Side-chain swaps in a nanobody against a DUF1653 domain-containing protein

The target is a DUF1653 domain-containing protein, or possibly one domain of it. The site spans helix, strand and loop residues, with both hydrophobic and charged side chains.

Target sequence: MWGLRPGVYRHYKGGLYRVLFLARHSETEEEMVVYQALYGEKGYWVRPLALFLAPVWVEGRAVPRFQWVGEGPFHPGV

Starting nanobody (VHH) sequence: QVQLQESGGGLVQPGGSLRLSCAASGFTFKDSVMSWVRQAPGEGREWVSSIEPGGGNTYYADSVKGRFTIARDNVKNTLYLLMDSLKSDDTAVYYCARFVYNVSGRFEAYWGQGTQVTVSS

The two are predicted to dock like this:
């Protein structure tokens, strides 16, 4: 079974995010991916798992909205 | 191997209804997020709807909210799209899809062959 792998993901617009865990919305019972931006103010975000997995469409091709790029913690070069 | 087979497409009048089915095999259907995607003539593909593994929560593109209902039967390993109040711009090939990250973290997309829906004006 292929679940959501924890670690660092690249958003299709280029930003890096660390997927922390899955949580369930207390009122709707939605499965939510909890993740943190690795840029800017490093804010915490949630997105329904089904929408996290949905691709984006670029010129008729499916591009992953989030692409796993490594196990966490991520160590960016600088 | 993952196999997805859509059926139930056809010709309908504007305002009509149609039910699409997708038979799934080769993976643990009940544990997967499942999706519908459509492609109108001469256009790129458009995500339509997704449903959680347990069937409790569903998500829709703005263009179909209130008119389409995604559903699943985890006993029969079948995904459905119930389409109401159909409009001419709903004319498209509809694909059943599975989007997943494999154990290596690589994104994988699995598609059916598609079923044609035509809404005649």
């Amino acid at each position: 079974m292929w679940g959501l792998r924890p670690g660092v993901y690249r958003h299709y617009k280029g930003g890096l995010y660390r997927v922390l865990f899955l949580a369930r919305h207390s009122e709707t019972e939605e499965e939510m991916v909890v993740y943190q931006a690795l840029y800017g103010e490093k804010g915490y975000w949630v997105r329904p798992l089904a929408l996290f997995l949905a691709p984006v469409w670029v010129e008729g091709r499916a591009v992953p909205r989030f692409q796993w790029v490594g196990e966490g913690p991520f160590h960016p070069g600088v | 191997q993952v196999q997805l087979q859509e059926s139930g497409g056809g010709l309908v009048q504007p305002g009509g209804s149609l039910r699409l089915s997708c038979a799934a095999s080769g993976f643990t259907f009940k544990d997967s997020v499942m999706s519908w995607v459509r492609q109108a003539p001469g256009e790129g593909r458009e995500w339509v709807s997704s449903i959680e593994p347990g069937g409790g929560n569903t998500y829709y593109a703005d263009s179909v909210k209130g008119r389409f209902t995604i559903a699943r039967d985890n006993v029969k390993n079948t995904l459905y799209l119930l389409m109401d109040s159909l409009k001419s711009d709903d004319t498209a090939v509809y694909y059943c899809a599975r989007f997943v990250y494999n154990v290596s973290g690589r994104f994988e997309a699995y598609w059916g062959q598609g079923t044609q829906v035509t809404v005649s004006s």

Numbering runs sequentially along each chain and follows no antibody scheme. Every structure and binding effect here is computed, not measured. Each step applies script-chosen swaps to the running best, initially the starting nanobody.

Q: Step 1 makes Y101M and G105M in the binder's CDR3 loop. What happens?

A: Predicted binding is much weaker. Binder Y101 lies against target L4, Y9, L53 and F66 and hydrogen-bonds to the F66 backbone, while the backbone of binder G105 bonds to target Q67. The variant cannot be placed reliably. Methionine lacks tyrosine's ring and hydroxyl and may crowd the space glycine leaves, so either swap could be responsible. Neither is kept.

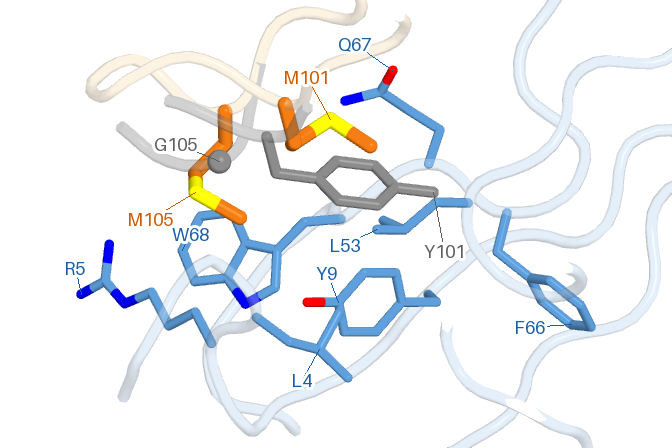
Y101M and G105M, with old side chains gray, new ones orange and target residues, including L4, Y9, F66 and Q67, blue. Here and below, any dashes link polar atoms that lie close in one sampled model; the description keeps to bonds found in a majority of the models.

Q: Step 2 combines G54R in CDR2 with V103P in CDR3. How does it fare?

A: Predicted binding is stronger, and this becomes the running best. Binder G54 has no stable contact, and arginine there comes close to target R24, a like charge. Position 103 keeps its backbone hydrogen bond to target R5. These contacts do not explain the gain, though proline may help by stiffening the loop.

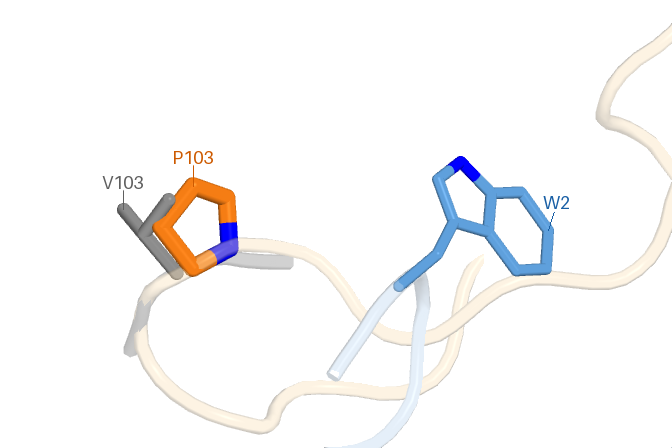
V103P beside target W2.

Q: What follows from D31K in CDR1 and F99L in CDR3 in step 3?

A: Much weaker predicted binding, so both are dropped. Binder D31 only grazes target W2, whereas F99 rests on target L53 and P55. There is no trustworthy pose for the variant. Leucine may cover that hydrophobic surface less well than a ring, but the charge reversal could also matter.

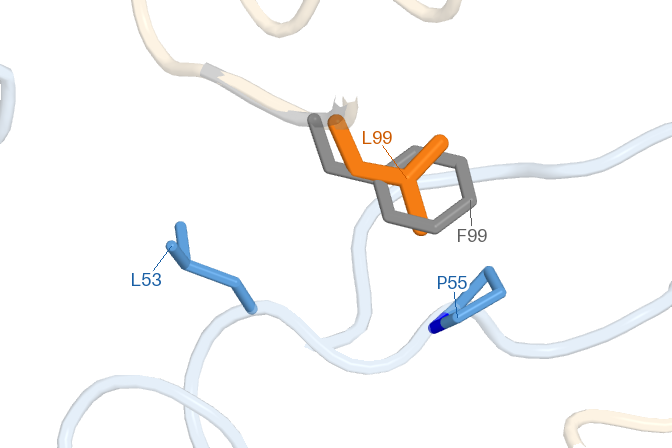
F99L with target L53 and P55.

Q: Step 4 tries Y59I in CDR2 and R98F in CDR3. What is the result?

A: The pair is discarded, with far weaker predicted binding. Binder Y59 hydrogen-bonds to target E30 and sits against P48, A50 and L51, a dual role isoleucine cannot fill. Binder R98 has no lasting target contact but might support its own loop. The new contacts are unknown because the pose is uncertain.

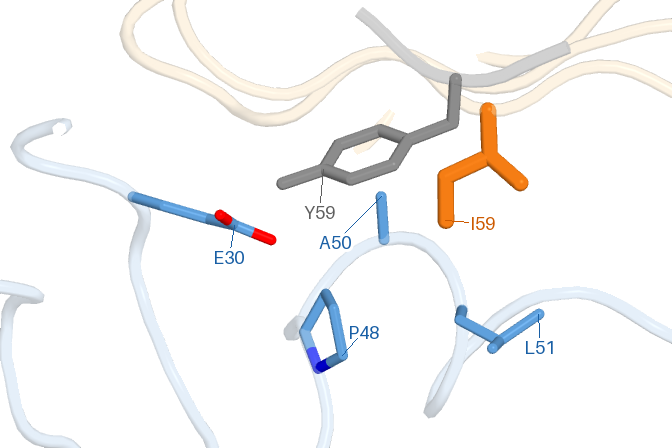
Y59I among target E30, P48, A50 and L51.

Q: Step 5 introduces V33I in CDR1 and R106I in CDR3. Which way does the prediction move?

A: Toward stronger binding, and both swaps join the running best. Binder V33 touches target L49, A50 and L53, and isoleucine retains L49 and A50. Position 106 just brushes target Q67 before and after. Elsewhere, binder F99 loses contact with target L53, and P103 loses its bond to target R5. A larger hydrophobic side chain may suit the target helix, but the contacts give no clear reason for the gain.

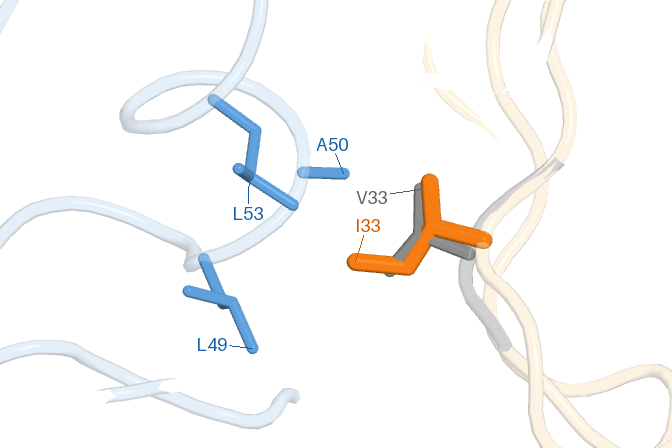
V33I with target L49, A50 and L53.

Q: In step 6, what do E52S in CDR2 and F107L in CDR3 do?

A: They make predicted binding much weaker and are not kept. Binder E52 hydrogen-bonds to the backbone of target E31, while the shorter serine merely skims E30. Binder N57 also loses its bond to the target T28 backbone. Leucine at 107 preserves both the packing against target P64 and the backbone bond to Q67, so suspicion falls on E52S.

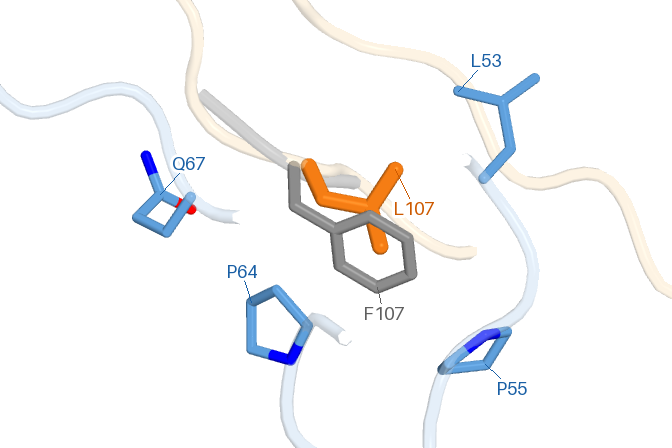
F107L near target L53, P55, P64 and Q67.

Q: Step 7 pairs I33W in CDR1 with F99L in CDR3. How does it compare?

A: Binding is predicted to be far weaker, and the running best stands. Binder I33 meets target L49 and A50, and F99 meets target P55. The variant has no dependable pose. Tryptophan may be too bulky beside the helix. F99L has now appeared in two large losses, though never alone.

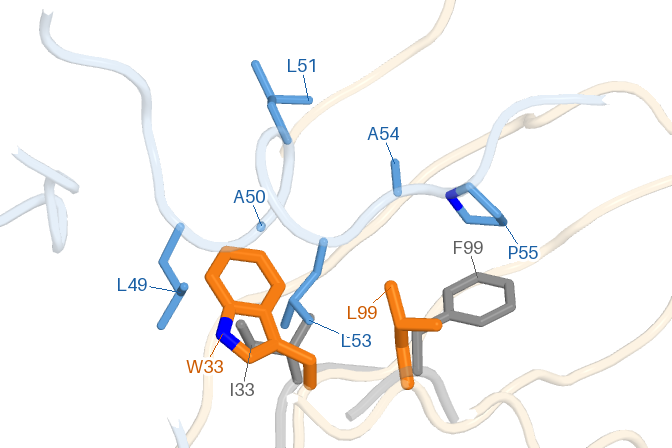
I33W and F99L laid onto the earlier pose, with target L49, A50, L53 and P55.

Q: Step 8 makes the reversal I33V along with E52S. What comes of it?

A: Predicted binding is much weaker, so neither carries forward. Valine regains target L53, but serine only grazes target E31 and A50, without glutamate's hydrogen bond. Binder N57 again loses its bond to target T28, while binder W47 and Y101 lose target L51 and F52, respectively. Binder P103 recovers its bond to target R5, and R54 nears the like-charged target R24. Both serine variants disturb N57, suggesting that E52 helps seat CDR2.

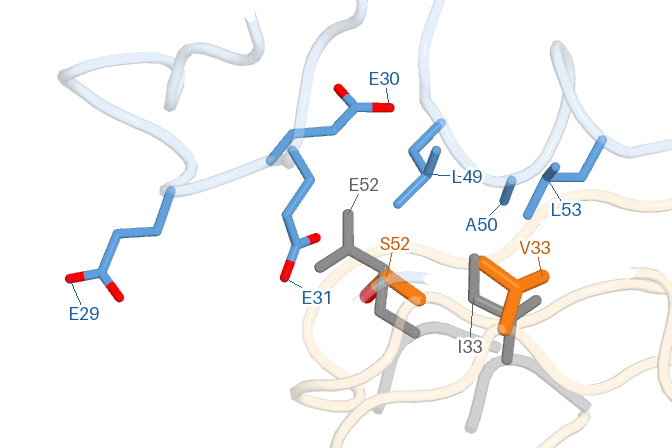
I33V and E52S with target E30, E31, L49, A50 and L53.

Q: What is the effect of N57D and Y59R, both in CDR2, in step 9?

A: Far weaker predicted binding rules the pair out. Binder N57 bonds to the target T28 backbone and leans on E30, while Y59 bonds to E30 and covers it along with P48, A50 and L51. No reliable pose emerges afterward. The acidic target stretch from E29 to E31 may repel aspartate. Arginine complements that charge but probably replaces the ring's packing poorly.

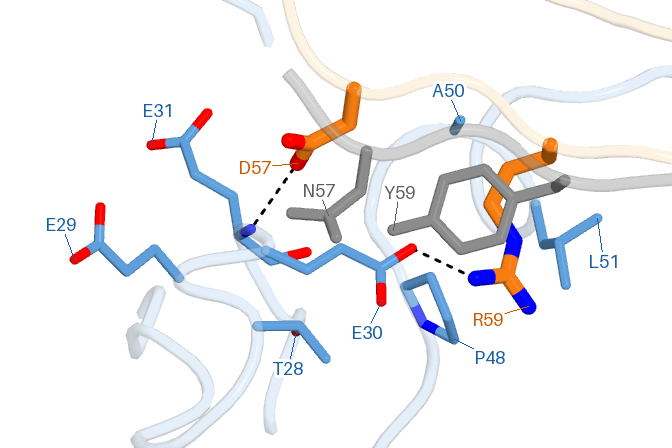
N57D and Y59R around target T28, E30, P48 and L51.

Q: Step 10 makes E52D and Y59F in CDR2. What does the prediction show?

A: Much weaker binding, leaving the running best unchanged. Phenylalanine retains tyrosine's packing partners but has no hydroxyl to bond with target E30. Aspartate, one carbon shorter than glutamate, loses the bond to the target E31 backbone and finds no stable contact. Even conservative swaps appear costly when they remove these hydrogen bonds.

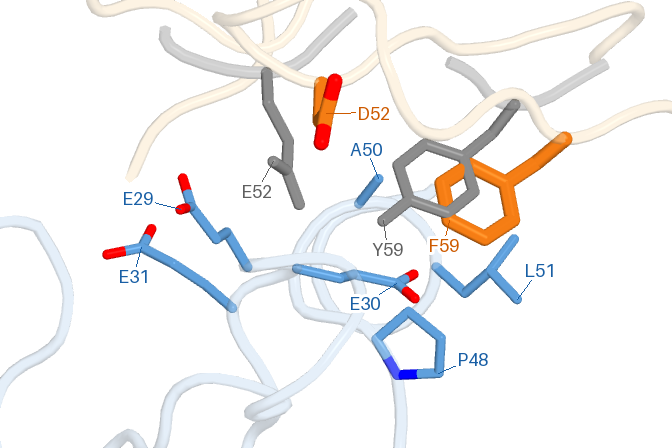
E52D and Y59F with target E30, E31, P48 and L51.

Q: How do S32M in CDR1 and R98G in CDR3 perform in step 11?

A: Predicted binding becomes far weaker, and both are set aside. Neither original residue contacts the target consistently, and the variant's placement is uncertain, so contacts cannot explain this. Both steps that replace R98 lose heavily, which would fit a role in shaping CDR3, but each includes another swap.

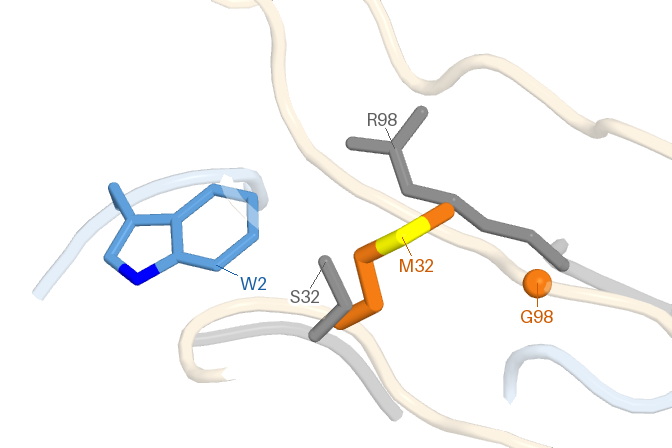
S32M and R98G laid onto the earlier pose, with target W2.

Q: Step 12 couples E52D with the CDR3 reversal P103V. What happens?

A: The variant has weaker predicted binding and is dropped. Aspartate trades the bond to target E31 for glancing contact with E30 and A50. Proline and valine at 103 both just brush target R5. Lost reach at 52 is again a plausible cause. The milder loss than in step 10 hints that Y59F contributes there, although the partner swaps differ.

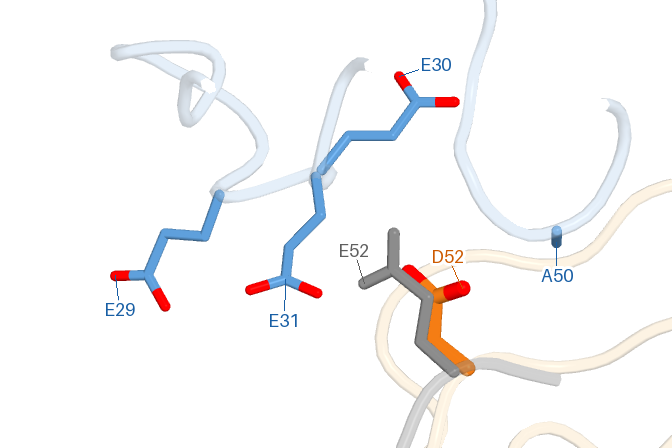
E52D beside target E29, E30, E31 and A50.

Q: Step 13 puts F99I and F107M into CDR3. How does the design respond?

A: With much weaker predicted binding, so the running best stays. Binder F99 lies on target P55, and F107 lies on target P64 while its backbone bonds to Q67. The variant cannot be positioned with confidence. Aromatic rings often stack well on proline, and removing both may cost too much packing.

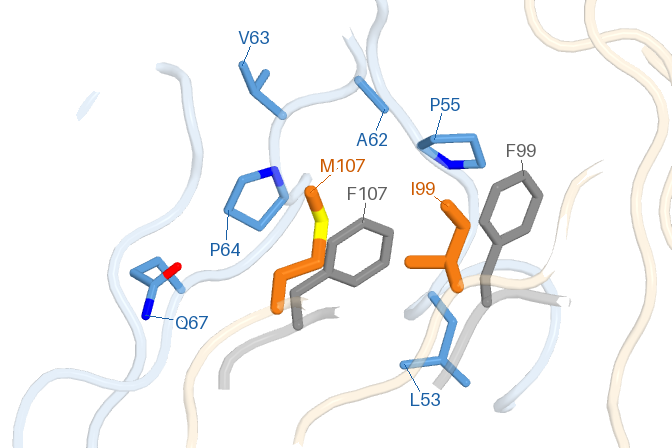
F99I and F107M with target L53, P55, P64 and Q67.

Q: Step 14 tests I33V in CDR1 with S104R in CDR3. What is the outcome?

A: Predicted binding is weaker, and neither swap is retained. Valine adds target L53 to the contacts with L49 and A50, and position 104 keeps its backbone bond to target R5. Nothing in these contacts accounts for the loss, though it agrees with step 5 in suggesting a preference for isoleucine at 33.

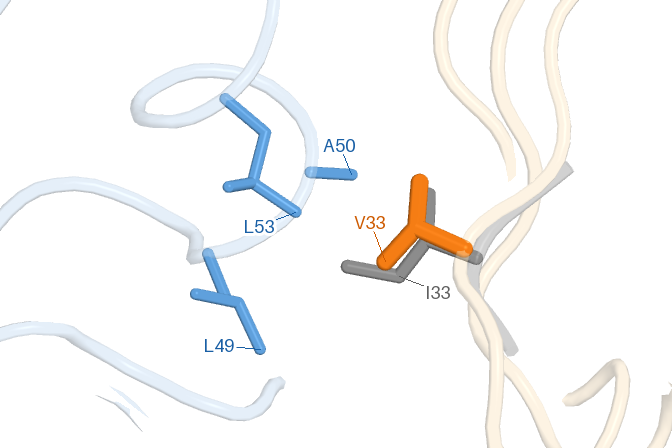
I33V against target L49, A50 and L53.

Q: What do F107L and A109M, both in CDR3, bring in step 15?

A: Stronger predicted binding and a new running best. Binder A109 has no regular contact, but methionine reaches target P55, A62, V63 and P64. Leucine at 107 stays on target P64 while losing the backbone bond to Q67, and binder Y101 stops packing against target F66. The long, flexible methionine probably covers enough hydrophobic surface to outweigh those losses, though it is not tested alone.

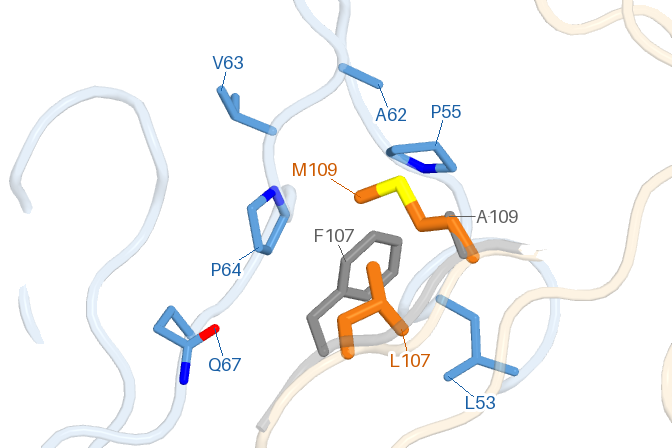
F107L and A109M with target P55, A62, V63, P64 and Q67.

Q: Step 16 applies I33V in CDR1 and M109G in CDR3. How does it turn out?

A: Predicted binding is much weaker, and the swaps are rejected. In this background, isoleucine and valine at 33 both touch target L49, A50 and L53. Glycine gives up all of methionine's packing against target P55, A62, V63 and P64, although binder P103 regains its bond to target R5. The uncovered patch is the likeliest cause, with I33V possibly adding to it.

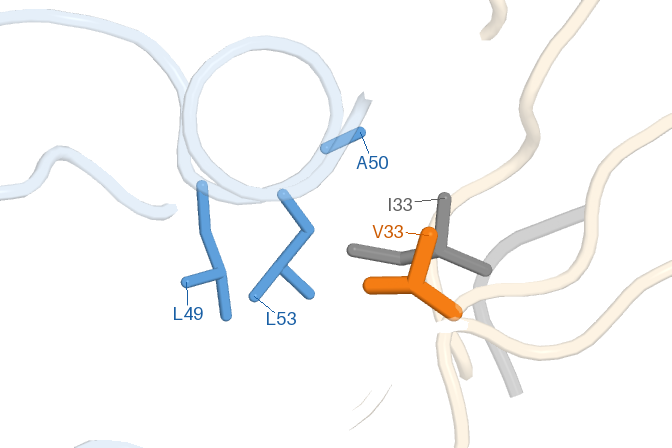
I33V alongside target L49, A50 and L53.

The overall best is the design from step 15, carrying V33I, G54R, V103P, R106I, F107L and A109M. Its predicted binding is much stronger than the starting nanobody's, and its interface is modelled with confidence.

Final sequence: QVQLQESGGGLVQPGGSLRLSCAASGFTFKDSIMSWVRQAPGEGREWVSSIEPRGGNTYYADSVKGRFTIARDNVKNTLYLLMDSLKSDDTAVYYCARFVYNPSGILEMYWGQGTQVTVSS

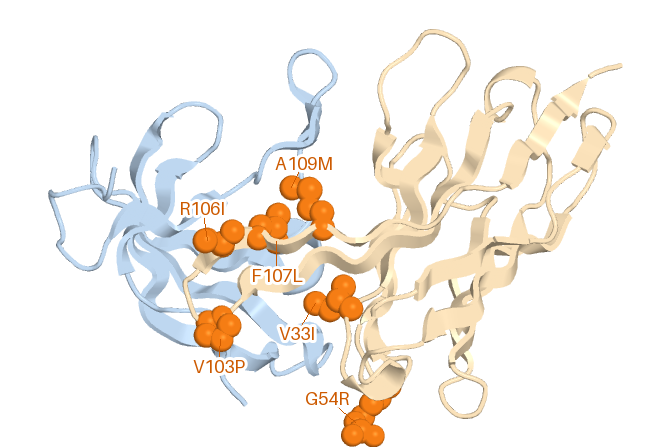
The final complex, with the target pale blue, the binder pale orange and side chains that differ from the start as orange spheres.

What this target wants, according to the predictions, is well-placed hydrogen bonds beside broad hydrophobic cover. Along target T28 to E31, they favor binder E52 for its reach, neutral N57, and Y59 with both ring and hydroxyl. Against the target helix they favor a medium-sized hydrophobic side chain, isoleucine, at binder position 33.

In CDR3, the predictions favor aromatic F99 and Y101 and a long hydrophobic residue at 109 over target P55 and A62 to P64. Leucine serves at 107 when M109 is present. Binder S104 and G105 bond through their backbones to target R5 and Q67, and P103 rests on target W2. Framework V37, R45 and W111 meet target W57, and W47 meets target L51 and A54, though none of these is varied.

The swaps to avoid, each judged only as part of a pair, are those that shorten binder 52, add negative charge at 57, replace tyrosine at 59, remove the rings at 99 or 101, put bulk at 33 or 105, or strip the side chain from 109. The predictions also favor leaving binder S32 and R98 alone, even though neither holds a steady contact with the target.